User: The target is an Acinetobacter antirepressor protein C-terminal domain-containing protein: MSNLITEHINPLSNQEKSSPDFSLSMSAKLLKLSPKVFIELLYRNKFIFKRSKQTAWESYQNIVDREILCHRVINIKHSTGIVVPHLQVRVTLKGLTYFKNRFCS

The starting minibinder is: EEELLKKYPVTEEEIDYFMDLIGDVDDEEEFKYMIKYALAKDPKFRRKRNEYVKNGDKSFLRFMIKYLKKNKRRLRRLYRRYRRQ

The two are predicted to dock like this:
Amino acid sequence: MSNLITEHINPLSNQEKSSPDFSLSMSAKLLKLSPKVFIELLYRNKFIFKRSKQTAWESYQNIVDREILCHRVINIKHSTGIVVPHLQVRVTLKGLTYFKNRFCS
Amino acid sequence: EEELLKKYPVTEEEIDYFMDLIGDVDDEEEFKYMIKYALAKDPKFRRKRNEYVKNGDKSFLRFMIKYLKKNKRRLRRLYRRYRRQ
């Protein structure tokens, strides 16, 4: 086993690293909180907001800048095969760790 | 009826997105029941969801939010009754 092969493979995968992200509901599950509790914590602590009652959650820009939350266009696949794009706030892996330490001790 | 609730399937991806959008969900199984019950029993809810999944008509999302808010207490009662059976 040669260092040359190991280093070439590892650096090559550097560009294919995708940072995983999670929906608010999935993040709540991973933190062992109900979605309602988690979302209320994020809202109360100024991580997310809504423009109106009927719109999706959005992150404040300073939270995006800290890489705790991000936005992504998600494509929801329905049983008909139709894919509908939606803009959605997501929790980054860094964000999940941050929220775990802050809200879950 | 259990068979009626199965007639209008909803994917896990749809449920996850709807829970995010609502933000007021404390019980996922209750929420799934509410959506499936509405699809099974309310022709207008079903028609609007069909437009959403067929044509991408996102007006369904606003309708769903209003519908669940208006009917939350009734649907919760129905779920508790269904769970016992």

How does it sit on the target?

Model: Helix 2 supplies many of the contacts. Binder D20 hydrogen-bonds to target L24, S25 and Q88, while binder E14 and Y17, with Y52 from helix 4, lie against the strands carrying target H78 and H86. The loop after helix 2 meets target K36, and helix 5 rests on target Q54. All structures and binding outcomes here are computed, with no experiments behind them. From here on, residues belong to the binder unless marked as the target's.

User: Does the V25F, I65V variant lose affinity for the target?

Model: No, it gains predicted affinity and becomes the template, the design that further mutations build on. In the loop, F25 gives up valine's backbone hydrogen bond with target K36 and only grazes target P35, while D26 picks up a bond to that lysine's backbone. V65 rests on target Q54 as isoleucine does. The loop may be better seated, but neither mutation can take sole credit.

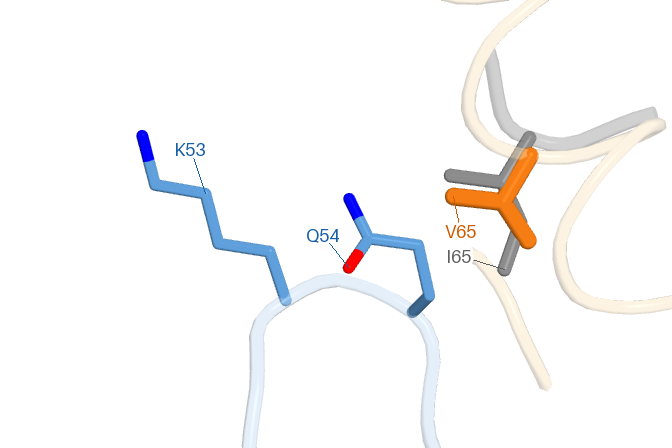
I65V beside target K53 and Q54, with the old side chain gray, the new one orange and target residues blue. Throughout, dashed lines are the polar contacts of just the one model drawn; some don't hold up in repeat predictions, and the text doesn't count them.

User: Say we engineer D20I and D26I into the binder. Gain, loss, or no real change?

Model: A large predicted loss, with no reliable placement of the binder. In the template, D20 hydrogen-bonds to the backbone of target L24 and S25 and the side chains of target S25 and Q88. D26 bonds to target S34 and K36. Isoleucine's hydrocarbon side chain can replace none of these bonds.

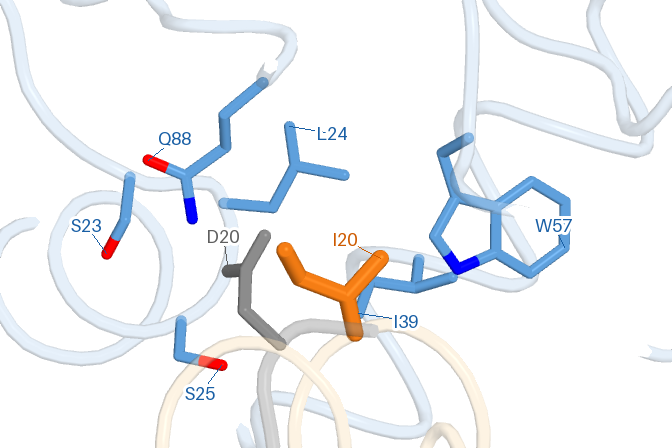
D20I laid onto the template's pose, near target L24, S25 and Q88.

User: Would M19Y with D20E help or hurt?

Model: Hurt, in the prediction. On helix 2, Y19 packs against target S25 and P35, where methionine makes only light contact. E20 keeps most of aspartate's bonds but loses the one to the target S25 side chain, and D26 lets go of the target K36 backbone. The longer acid may fit less precisely, though the tyrosine could also be responsible.

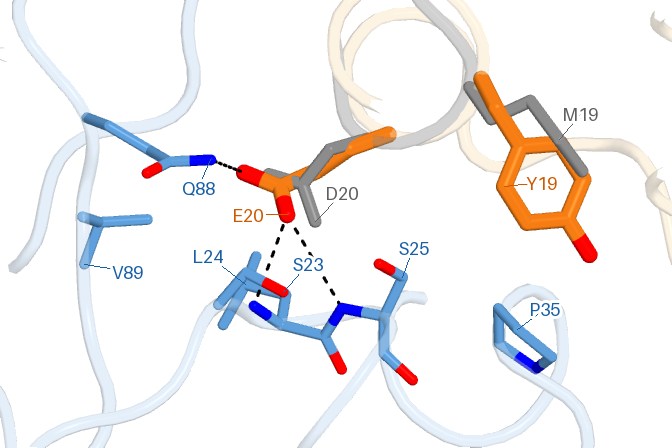
D20E and M19Y near target L24, S25, P35 and Q88.

User: Is binding enhanced by G23P with K66R?

Model: No, predicted binding is diminished. In the loop, P23 presses on target K36 and I39, which glycine only skims, while R66 on helix 5 loses a faint contact with target Q54. The salt bridge from D24 to target K36 disappears, as does L21's backbone bond to target K50. Proline may constrain the loop unfavorably.

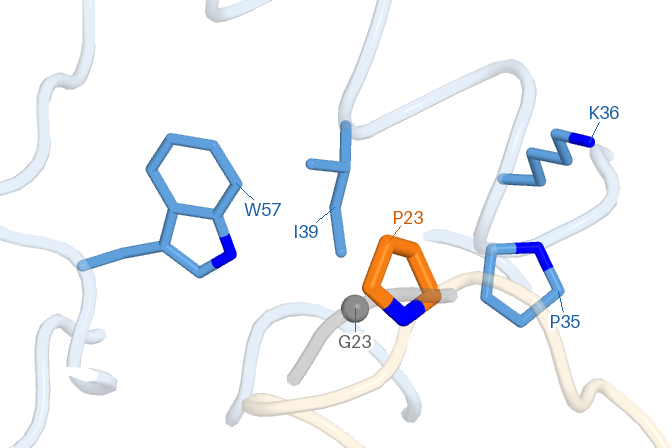
G23P near target K36, I39 and W57.

User: Does the Y17S, Y52S variant lose affinity?

Model: Yes, predicted affinity falls sharply. The tyrosines together cover target I74, I76, H78 and H86. S17 contacts target Q88 instead, S52 has no lasting partner, and the binder shifts. Serine is probably too small to replace the rings against these strands.

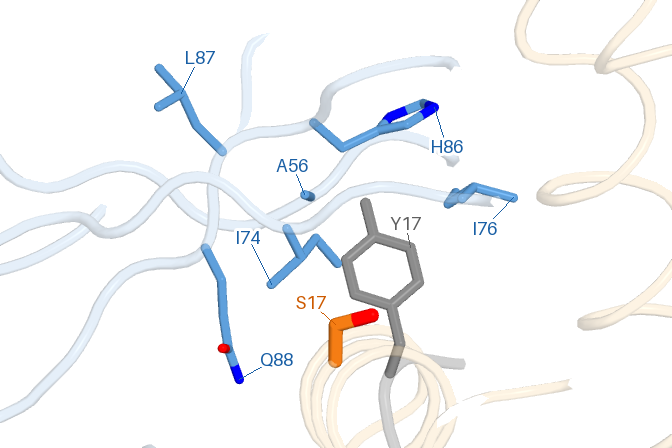
Y17S near target I74, I76, H86 and Q88.

User: Say we introduce D26Y and K54Q. Gain, loss, or no real change?

Model: A large predicted loss, and the binding arrangement becomes uncertain. K54 on helix 4 only brushes target I82, so suspicion falls more on replacing the compact acid that bonds to target S34 and K36 with a bulky ring.

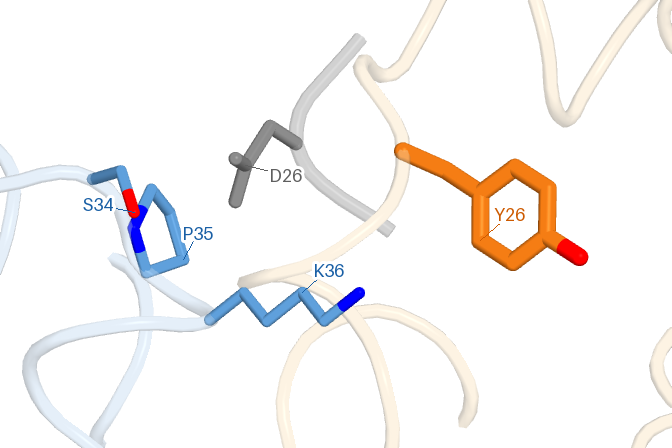
D26Y laid onto the template's pose, near target S34, P35 and K36.

User: Would G23V with E28Q help or hurt?

Model: Hurt badly, as modelled. V23 adds packing against target K36 and I39, while Q28 on helix 3 drops a weak contact with target K29. Farther away, E14 loses target H78 and Y17 loses target I76. As with proline, replacing this flexible glycine may buy local contact at a cost elsewhere.

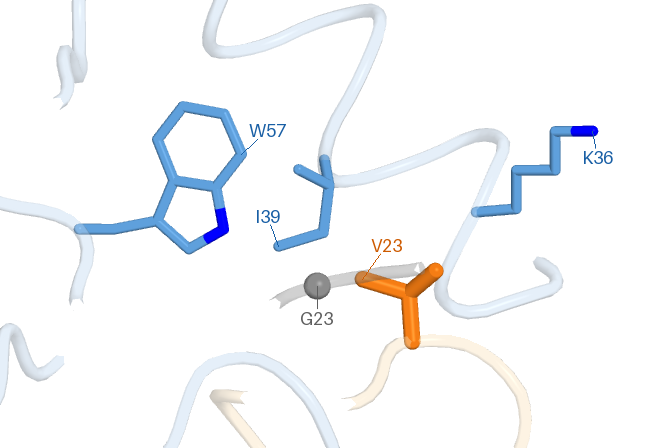
G23V near target K36, I39 and W57.

User: Is binding enhanced by E14D alone?

Model: No, computed binding is diminished. E14 on helix 2 packs against target H78 and hydrogen-bonds to it, whereas D14 merely grazes target I76. The charge is unchanged, so the likely problem is reach: aspartate is one methylene shorter.

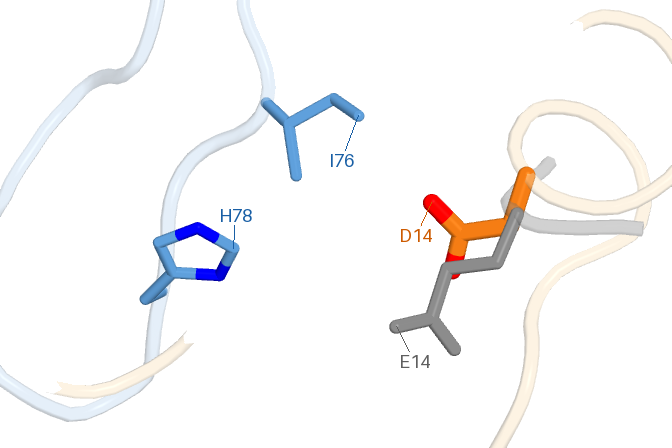
E14D near target I76 and H78.

User: Does the E13K variant lose affinity?

Model: No, it gains predicted affinity, and E13K joins the template. This helix 2 position trades light contact with target I76 and K77 for light contact with target N75 and I76. Y17 gains packing against target Q88, but E14 loses its hydrogen bond to target H78. The contacts do not clearly explain the gain, though they suggest that E14's packing matters more than that bond.

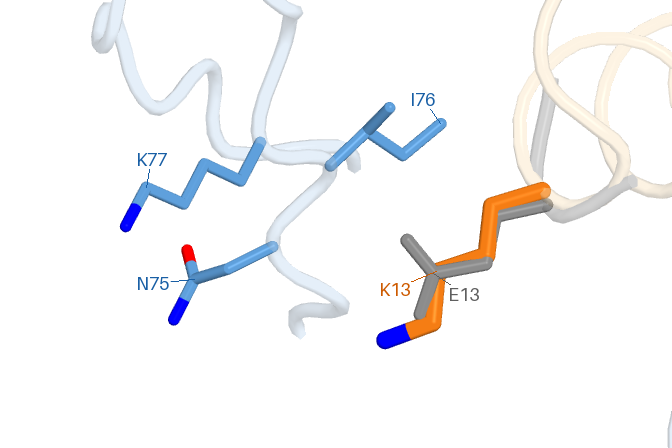
E13K near target N75, I76 and K77.

User: Say we put in D26A and R62L. Gain, loss, or no real change?

Model: A large loss in modelled binding. A26 still touches target P35 but lacks aspartate's bonds to target S34 and K36, and the nearby D24 salt bridge goes too. On helix 5, L62 retains arginine's packing against target Q54, which makes the loop mutation the likelier cause.

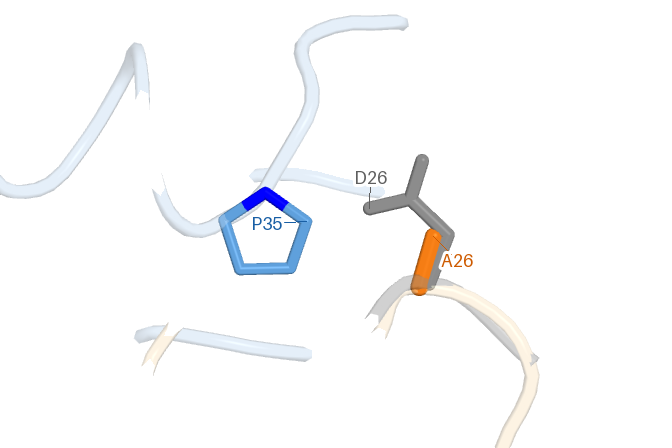
D26A near target P35, with the old binder laid onto the new pose.

User: Would L61H with V65W help or hurt?

Model: Hurt, by the prediction. Both sit on helix 5. H61, like leucine, only skims target Q54 and H86. W65 reaches target K53 as well as Q54, while K58 loses its packing against target V84. These contacts offer no clear reason for the decline.

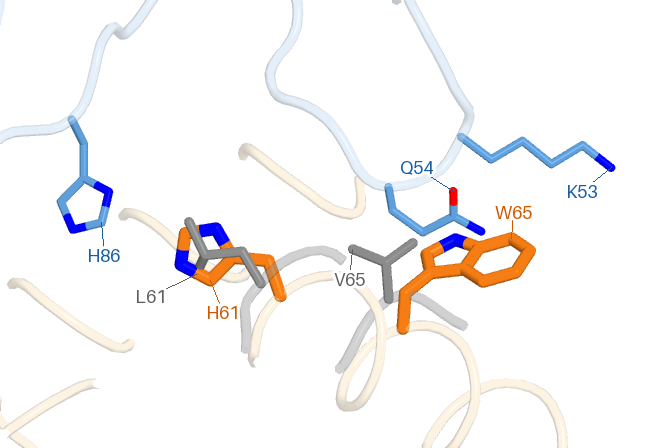
V65W and L61H near target K53, Q54 and H86.

User: Is binding enhanced by D20T with R62L?

Model: No, predicted binding is greatly diminished, and no dependable pose emerges. Threonine is polar, but it is neutral and shorter than aspartate, so it probably cannot sustain the bonds to target L24, S25 and Q88. R62L, facing target Q54, may contribute, as it also appears in an earlier large loss.

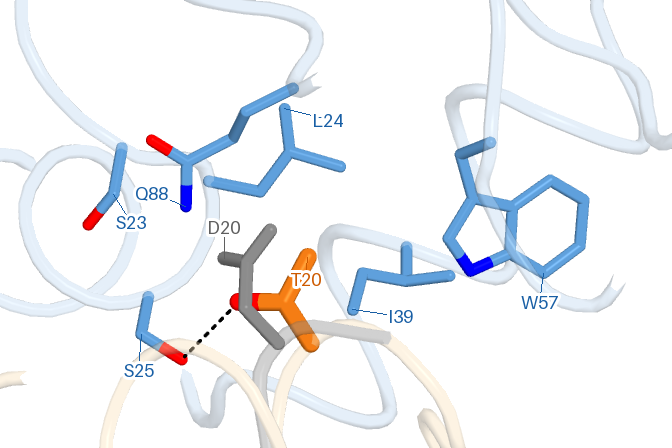
D20T near target L24, S25 and Q88.

User: Does the M19T, D26I variant lose affinity?

Model: Yes, expected affinity drops steeply, and the binder's position is unresolved. M19 has only a glancing contact with target S25 to lose. Isoleucine at 26 again removes the carboxylate that bonds to target S34 and K36, the more plausible cause.

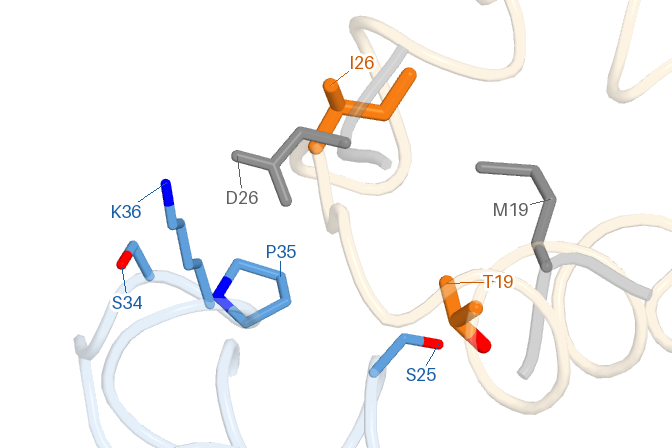
D26I and M19T near target S25, S34, P35 and K36.

User: Say we make F31L and R83K. Gain, loss, or no real change?

Model: A large predicted gain, and both enter the template. Neither position 31 on helix 3 nor 83 on helix 5 contacts the target consistently, before or after. Elsewhere, K13 gains a bond to the target N75 backbone, D16 bonds to target S23, and D20 packs against target L24. A change within the binder may seat helix 2 better, but this round cannot say which mutation is responsible.

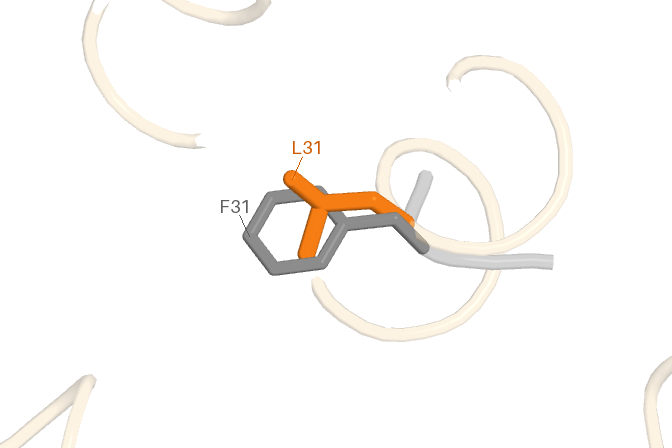
F31L, with no target residue close enough to be drawn.

User: Would D20E with E28L help or hurt?

Model: Hurt severely, in the prediction. E20 still bonds to target L24 and Q88 but loses aspartate's bonds to target S25. L28 cannot form glutamate's salt bridge with target K29. Either could matter, and both rounds with E20 show a disturbed fit at target S25.

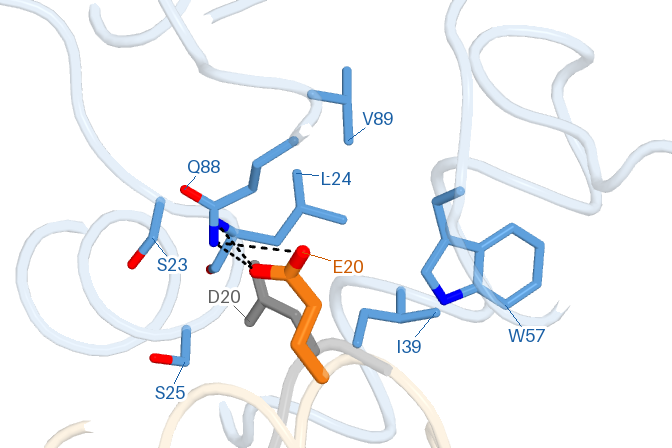
D20E near target L24, S25, W57 and Q88.

User: Is binding enhanced by L21F with K54E?

Model: No, predicted binding is essentially unaltered, so the template stays. On helix 2, F21 keeps leucine's backbone bond to target K50 and its packing against target A56, adding target T55. Position 54 only brushes target T80 and I82 with either charge. Both sites appear tolerant, unless their effects cancel.

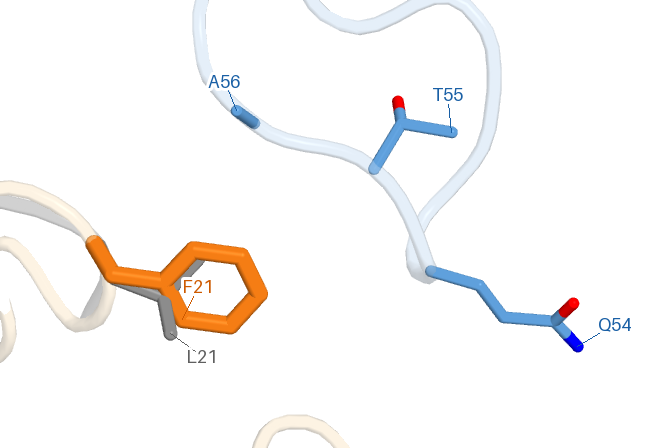
L21F near target Q54, T55 and A56.

User: Does the Y17T, G23E variant lose affinity?

Model: Yes, much predicted affinity is lost, and there is no trustworthy pose. T17 lacks the ring that lies against target I76, H86 and Q88, while E23 replaces the loop glycine beside target K36 and I39. Lost packing, loop strain or both could account for it.

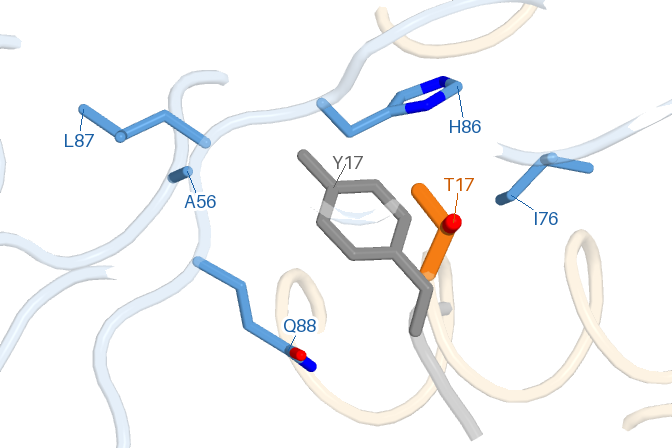
Y17T laid onto the template's pose, near target I76, H86 and Q88.

User: Which design comes out best overall?

Model: The one carrying E13K, V25F, F31L, I65V and R83K, which has a confidently modelled interface and is predicted to bind far better than the start: EEELLKKYPVTEKEIDYFMDLIGDFDDEEELKYMIKYALAKDPKFRRKRNEYVKNGDKSFLRFMVKYLKKNKRRLRRLYRRYKRQ

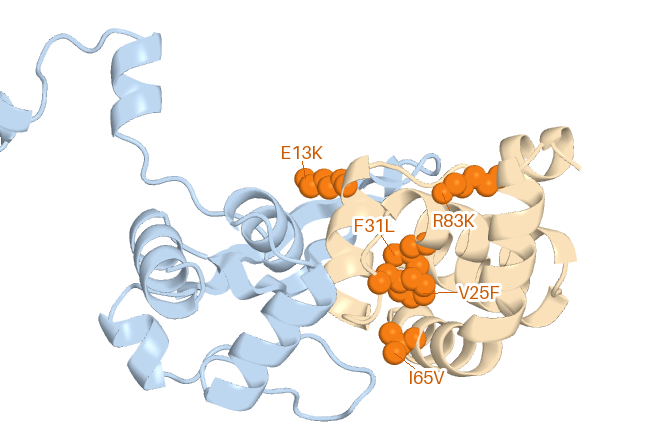
The final complex, with the target pale blue, the binder pale orange and side chains that differ from the start as orange spheres.

User: What does this target want from a binder?

Model: The predictions favor short acids at two anchor points: D20 for target L24, S25 and Q88, and D26 for target S34 and the K36 backbone. They favor the aromatic Y17 and Y52 over the strands around target H86, with E14 long enough to reach target H78. Around these, D24 and E28 pair with target K36 and K29, and lysine is preferred to glutamate at 13. F25 with V65, and L31 with K83, are favored as pairs, the latter despite lying outside the interface.

The predictions argue against replacing either anchoring aspartate, shrinking the tyrosines, shortening E14 or giving G23 a side chain, although only E14D among these is tested alone. Extra bulk at 19, 21 or 65 adds contact without improving predicted binding in the combinations tried.